Shaping a minibinder against a Bacteroidota AAA+ ATPase

The binder covers a surface where aromatic side chains from the target's helices lie beside a loop of mixed hydrophobic and acidic residues. The target is an AAA+ ATPase domain-containing protein from Bacteroidota, possibly one domain of it, and the binder is a three-helix protein of 76 residues. All structures and binding outcomes here are computer predictions, not measurements.

Target sequence: MINAGKRFNRDWIFKNLDASFSDQESYAITGHNGAGKSTLLQCIAGSTLLSEGDIIFNIDGKTIANEEVFSHVSICAPYLEVIEEMTALEFFHYHQQFKSLQYHTTITDIIEKIGLSRHAHKQIRYFSSGMKQRIKLAQAFFSKTPVLLLDEPCTNLDQQGIALYKDLLNKESKNRIVIISSNDPTEIEGCTQLIQLGV

Starting binder: QKMEVLYLFWFSPFVLADIRPRNNPERRRLRDEYVRLAFRFLAGDDLEELAAALRDLLRRLRPFRRRMQEERRRRQ

Computed backbone of the complex, before any changes:
Amino acid sequence: MINAGKRFNRDWIFKNLDASFSDQESYAITGHNGAGKSTLLQCIAGSTLLSEGDIIFNIDGKTIANEEVFSHVSICAPYLEVIEEMTALEFFHYHQQFKSLQYHTTITDIIEKIGLSRHAHKQIRYFSSGMKQRIKLAQAFFSKTPVLLLDEPCTNLDQQGIALYKDLLNKESKNRIVIISSNDPTEIEGCTQLIQLGV
Amino acid sequence: QKMEVLYLFWFSPFVLADIRPRNNPERRRLRDEYVRLAFRFLAGDDLEELAAALRDLLRRLRPFRRRMQEERRRRQ
């Protein structure tokens, strides 16, 4: 069981935000661009410090120390970059050092699932924006972490890529705290809770 | 130790976004240096040396990251 409760006290982005996230629900974060959606996800991921308040991770009845939070969180976002000098194969081997793969999943299986088997030994820098987005989706969905953060996950995807996203969300998000930042109904249609920022 | 190296590399996606080399030779050098450390980690190099080098590099990157983050914040 994972619970996160938080108050924010900052006028420029968001303030006095109290929320609890659990694996019993899936969450959509909505609001205009600049309302603080991406900043909120970055705070939850531990990459950006809060101005006031706290985020508490409780996993299996244990509170997670702040320096260990990173090992429990996966994130996909359009502003995050992969190491493009690596091949797809090298990148997943590198990423596997930080996050174990989902049970019974191999790197070869992941690359095949996202439709990139023919490009596995090619540097990611030569991938299209849609191929790069598929890499970002795969590293988030196939990592064995209890918290899954998705910021505009269908960015740069065609119809086949959107279908991939929906399939991954259906199959690889179970028993995870799922938080999706998006205003696109397609990206959030399966969410059970809606949180609107910037009202 | 290994946890420290993992922690420092966790921020790679955020760091790389902050130092994107938009025709800036200094950012490109720092990015290339960061990428080389990532390849050394993948190759199984000594973790203490990697942690020290990575801490030093991230210290040198700090002014660039703050400047870019402030610029993005002001545009929002």

At the start, helix 1 of the binder lays M3, L6, Y7 and W10 against target F70. Helix 2 gathers A38, F41 and L42 around target Y94, while its V35 and F39 meet the loop. Mutations always refer to the binder, and each round begins from the current lead, initially the starting design.

Round 1 tries Y7H, which is predicted to be harmless. Histidine rests against target F70 as tyrosine does, suggesting that either flat ring serves here. With nothing gained, the tyrosine stays.

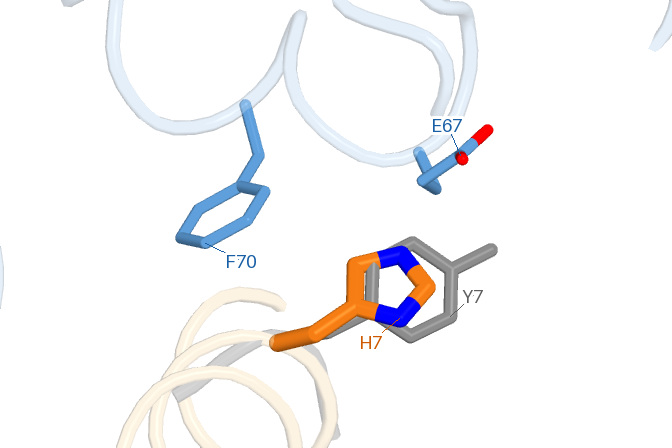
Y7H beside target E67 and F70, with the old side chain gray, the new one orange and target residues blue. Only one of the repeated predictions is pictured each time, with dashes for its possible hydrogen bonds; the description keeps to bonds found in a majority of the models.

Round 2 combines M3H, L6G and F11L, and comes out ahead in the prediction. Binder H3 keeps methionine's contact with target F70, adds one with E68, and uses its polar ring to hydrogen-bond to the E67 backbone. Glycine gives up most of leucine's packing against target F70, Q97 and F98, and binder L11 only grazes target S47, where phenylalanine was seated. Binder F14 also reaches target I75. The new hydrogen bond may contribute, but no mutation is tested alone. All three enter the current lead.

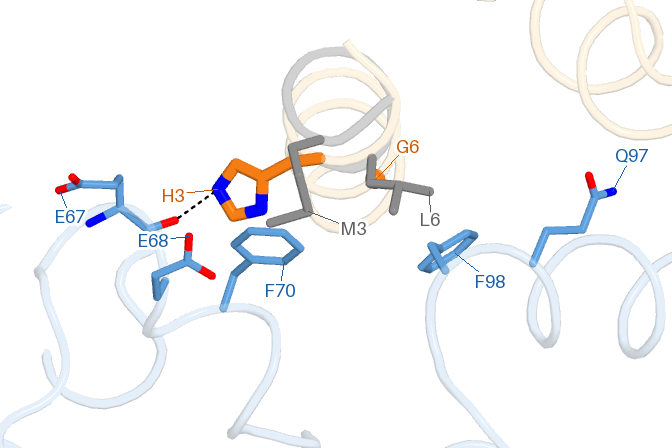
M3H and L6G with target E67, E68, F70, Q97 and F98.

Round 3 makes R28V, and predicted affinity is essentially unchanged. Neither side chain at this helix 2 position makes a lasting contact with the target, and the mutation is set aside.

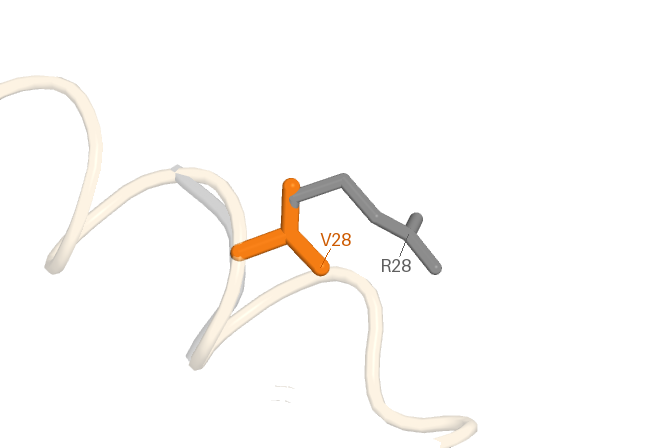
R28V, with no target residue near enough to draw.

In round 4, E70N finishes level with the current lead and is not kept. On helix 3, the glutamate brushes target N9 and the asparagine brushes target F8, so the charge appears to contribute little.

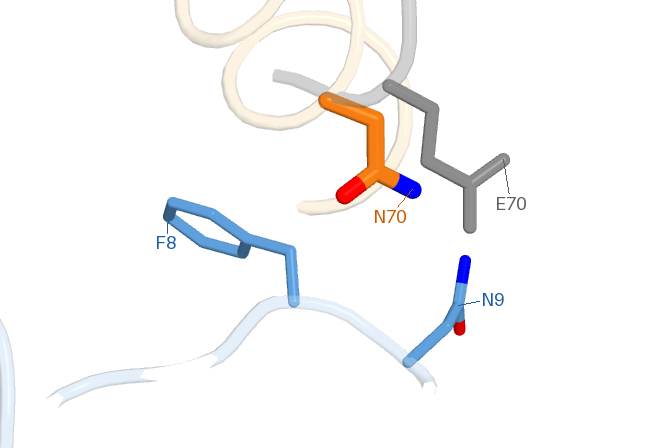
E70N near target F8 and N9.

Round 5 joins Y7H, V15T and A52R, and predicted affinity is lower. Histidine still meets target F70, and binder positions 15 and 52 have no stable target partner before or after. Binder S12 loses its hydrogen bond to target Y94. Since Y7H was harmless in the starting design, an indirect effect of the other two is plausible, but the contacts do not settle the cause. The set is dropped.

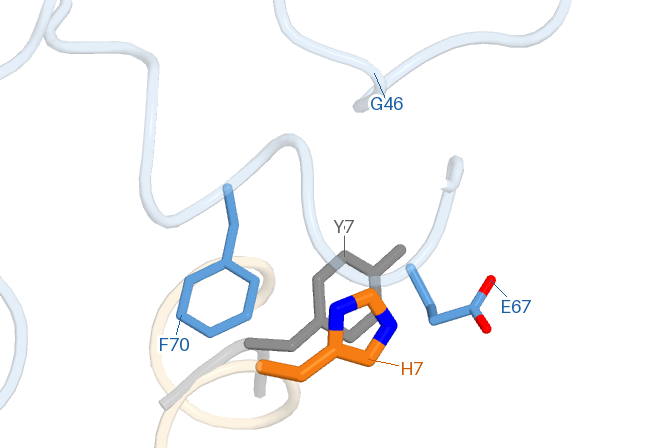
Y7H with target G46, E67 and F70.

Round 6 introduces S12F, R31N and L42A, together predicted to be harmless. Phenylalanine cannot make serine's hydrogen bond to target Y94, neutral asparagine loses the salt bridge to target E85, and alanine falls short of leucine's seat on target E90, H93 and Y94. Binder P13 and L16 also let go of the target loop. In exchange, binder F14 meets target Q42, A17 meets target Y79, and R22 pairs with target E81. These gains may offset the losses, and the current lead stands.

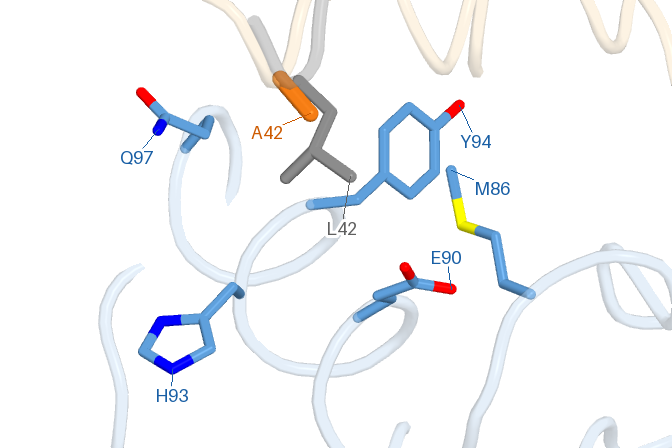
L42A with target M86, E90, H93, Y94 and Q97.

Round 7 tests A38E, which comes out behind in the prediction. Alanine on helix 2 sits against target Y94. Glutamate adds a hydrogen bond to that tyrosine and reaches target I83, but binder S12 loses its own bond to Y94 and binder H3 leaves target F70. Fitting a longer, charged group among largely hydrophobic neighbors probably costs more than the new contacts return. Alanine stays.

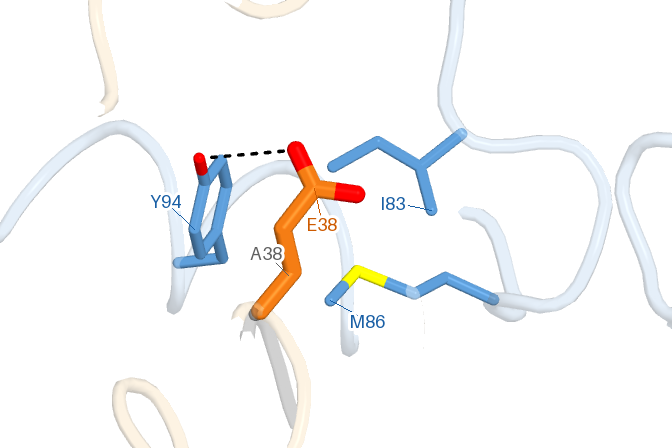
A38E among target I83, M86 and Y94.

Round 8 brings F9L, A38F and Q76N, and predicted affinity is far lower. Binder L9 keeps phenylalanine's partners, target Y94 and F98, and adds a backbone hydrogen bond to Y94. Binder F38 extends to target I83, while L42 loses target E90 and H93. At the binder's tail, N76 gives up only a faint touch on target G34. Crowding at position 38 would fit the previous round, although F9L may share the blame. None is retained.

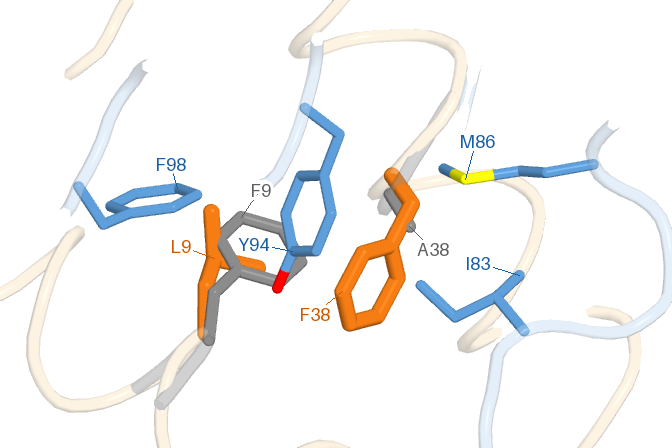
A38F and F9L with target I83, M86, Y94 and F98.

In round 9, R31A leaves the prediction about where it was. Alanine removes the salt bridge to target E85, but binder R20 forms one with the same glutamate, perhaps compensating. The current lead keeps R31.

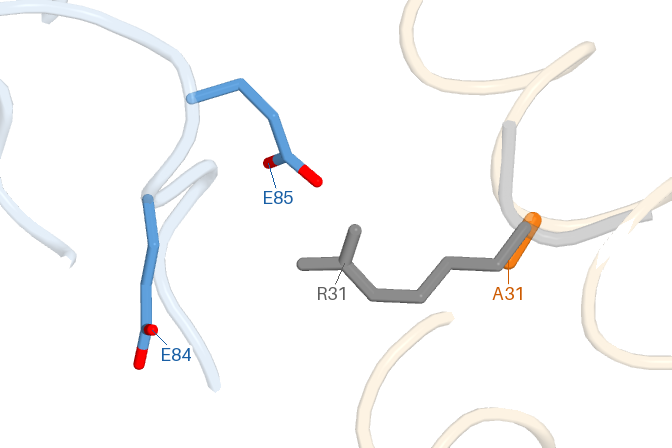
R31A near target E84 and E85.

Round 10 tries P13V, which comes out far ahead in the prediction. The proline in helix 1 lies against target L80 and shares a backbone hydrogen bond with target E81, whereas valine only skims both. Binder S12, L16 and R20 also lose their links to target Y94, I83 and E81, respectively. The gains lie earlier in the helix: binder K2 hydrogen-bonds to target Q97, V5 settles on target F98, and Y7 reaches target E67. Proline lacks the amide hydrogen that a regular helix needs, so its removal may let helix 1 seat differently. This design becomes the current lead.

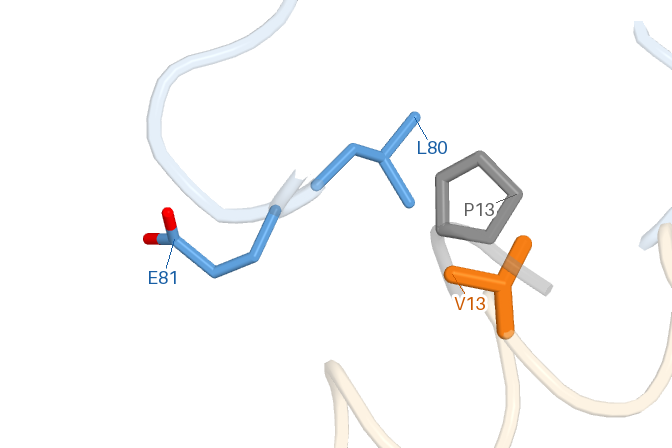
P13V beside target L80 and E81.

Round 11 makes L47Y, with no appreciable change in predicted affinity. Neither leucine nor tyrosine steadily engages the target from this spot on helix 3, and leucine remains.

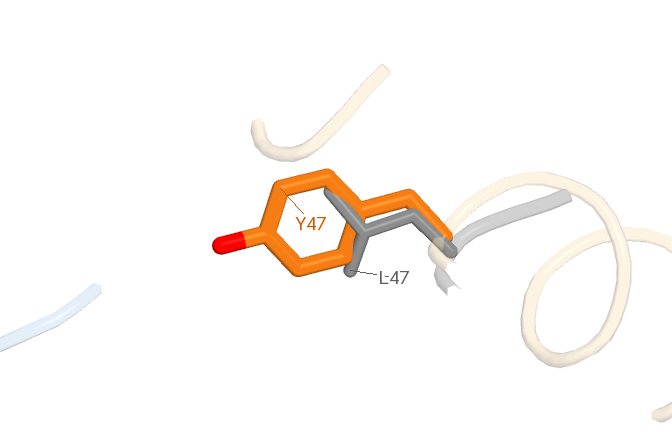
L47Y, with no target residue close enough to show.

Round 12 combines F9I, W10F and F41W, and the set is predicted to be harmful. Binder I9 keeps target Y94 but loses F98. Binder W10 had hydrogen-bonded to the backbone of target A45 and nestled against A45, F70, V73, I75 and K99. Phenylalanine, smaller and lacking the ring NH, loses that bond and the last three partners, touching target G46, S47 and F98 instead. Binder W41 and Y34 gain hydrogen bonds to target Q97 and Y94, but binder K2 and H3 lose theirs, and V5 leaves target F98. Poorer anchoring of helix 1 is a likely reason, and the set is discarded.

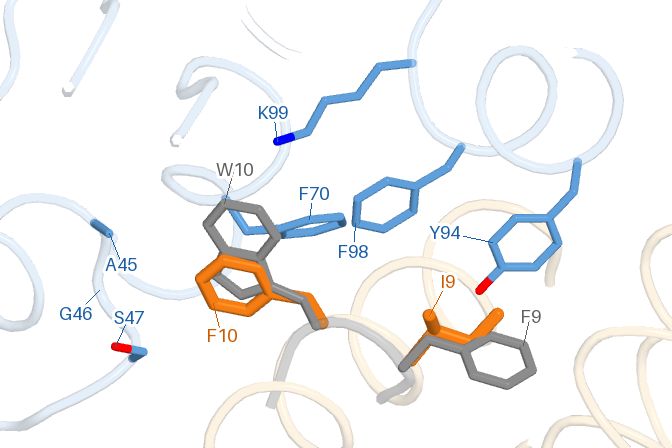
W10F and F9I with target A45, G46, S47, F70, Y94, F98 and K99.

Round 13 tests G6L, Y7H and L42M, and the prediction is roughly a tie. The restored leucine covers target F70, Q97 and F98, histidine keeps tyrosine's partners, and methionine trades target E90 for Q97. Binder V5, F9 and W10 lose target F98, Y94 and V73, respectively, so packing seems merely redistributed. The current lead is unchanged.

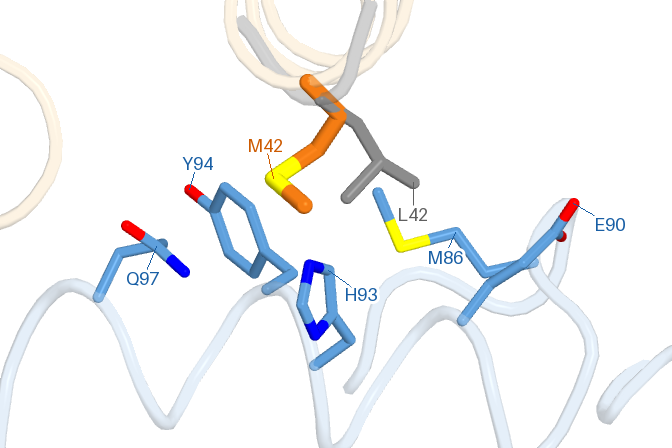
L42M against target M86, E90, H93, Y94 and Q97.

In round 14, V13T is predicted to be harmless. Threonine has valine's branched shape and makes the same glancing contact with target L80 and E81. This fits the idea that losing proline matters more than gaining a hydrophobic group. Valine is retained.

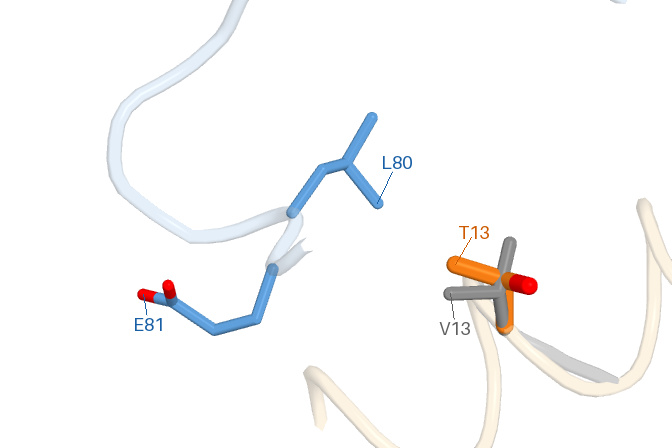
V13T beside target L80 and E81.

Round 15 joins F9P, Y34F and A38S, and falls far behind in the prediction. Proline keeps target F98 but loses Y94, binder F34 still meets target I83, and serine adds a hydrogen bond to target Y94. Although binder F14 gains target Y79, the hydrogen bonds from binder K2 and H3 disappear, and Y7 leaves target E67. A proline disturbing helix 1 is a plausible cause, though its effect is not isolated. All three are rejected.

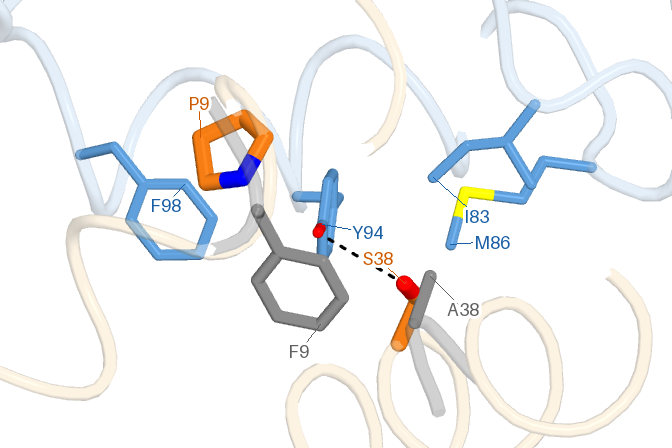
A38S and F9P with target I83, M86, Y94 and F98.

Round 16 introduces G6I, L11N and L42F, and predicted affinity is lower. Isoleucine presses on target F70 and F98, which glycine hardly reached, while the other two keep their predecessors' partners. Binder H3 switches its hydrogen bond from the target's E67 backbone to E68, and binder V5 and Y7 lose target F98 and E67. Since leucine at position 6 was tolerated in round 13, bulk alone there is an unlikely explanation. Isoleucine's branching near the backbone may matter, as may the other mutations. None is carried forward.

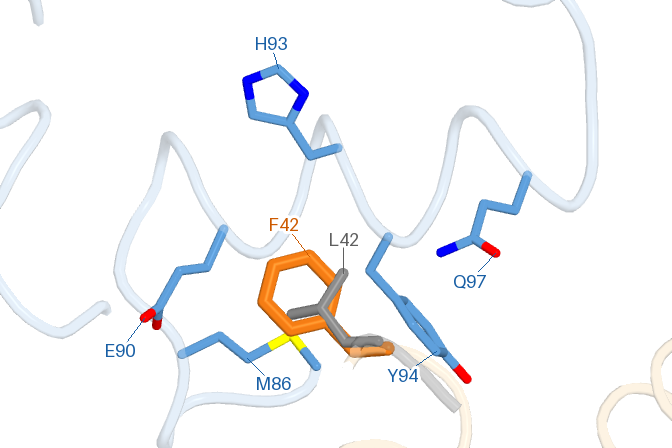
L42F with target M86, E90, H93, Y94 and Q97.

Round 17 makes V5Y, which is predicted to be very harmful. Valine rests on target F98. Tyrosine keeps that contact and adds packing and a hydrogen bond with target Y94, but binder H3 loses its bond to the target's E67 backbone. The large ring may shift the start of helix 1, so that extra local contacts come at the expense of overall fit. Valine stays.

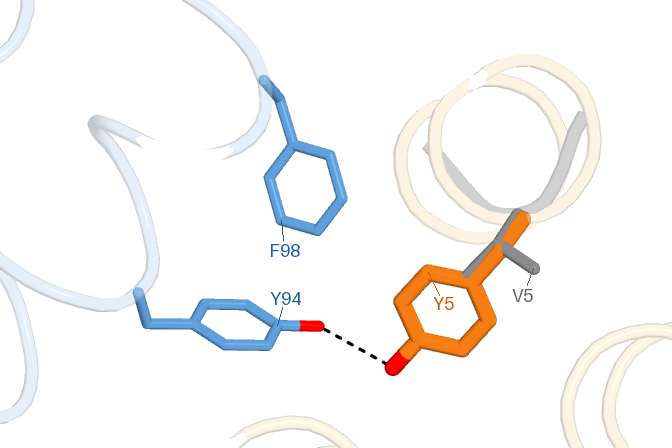
V5Y beside target Y94 and F98.

The best design is the one from round 10. It carries M3H, L6G, F11L and P13V, has a confidently modelled interface, and comes out far ahead of the start in the prediction.

Final binder: QKHEVGYLFWLSVFVLADIRPRNNPERRRLRDEYVRLAFRFLAGDDLEELAAALRDLLRRLRPFRRRMQEERRRRQ

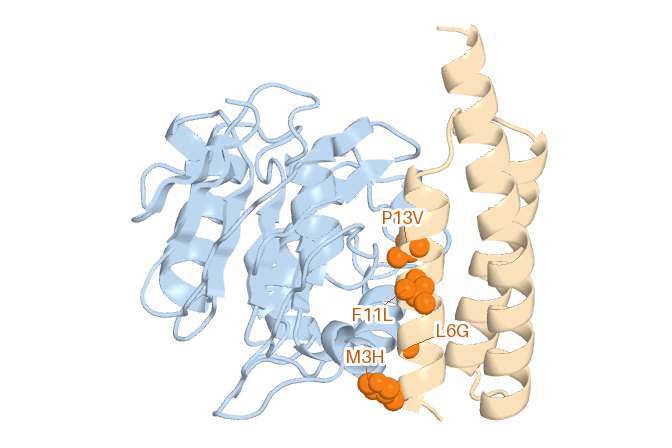
The final complex, with the target pale blue, the binder pale orange and side chains that differ from the start as orange spheres.

The predictions favor a binder that covers the target's F70, Y94 and F98 with two closely fitted helices. On helix 1, they favor hydrogen bonds from K2 and H3 to target Q97 and the E67 backbone, a compact valine at position 5, and a ring such as tyrosine or histidine at 7. Aromatic F9 spans target Y94 and F98, W10 reaches from target A45 to I75, and F14 meets target L80, although the first two were changed only in groups and F14 never was. On helix 2, they favor a small alanine at 38 against target Y94, amid the hydrophobic V35, F39, F41 and L42. The salt bridge from binder R31 appears dispensable, and positions 28, 47 and 70 tolerate the changes tried. The predictions argue against proline within helix 1, a large ring at position 5, and glutamate or probably other bulky residues at 38, even when these add contacts of their own.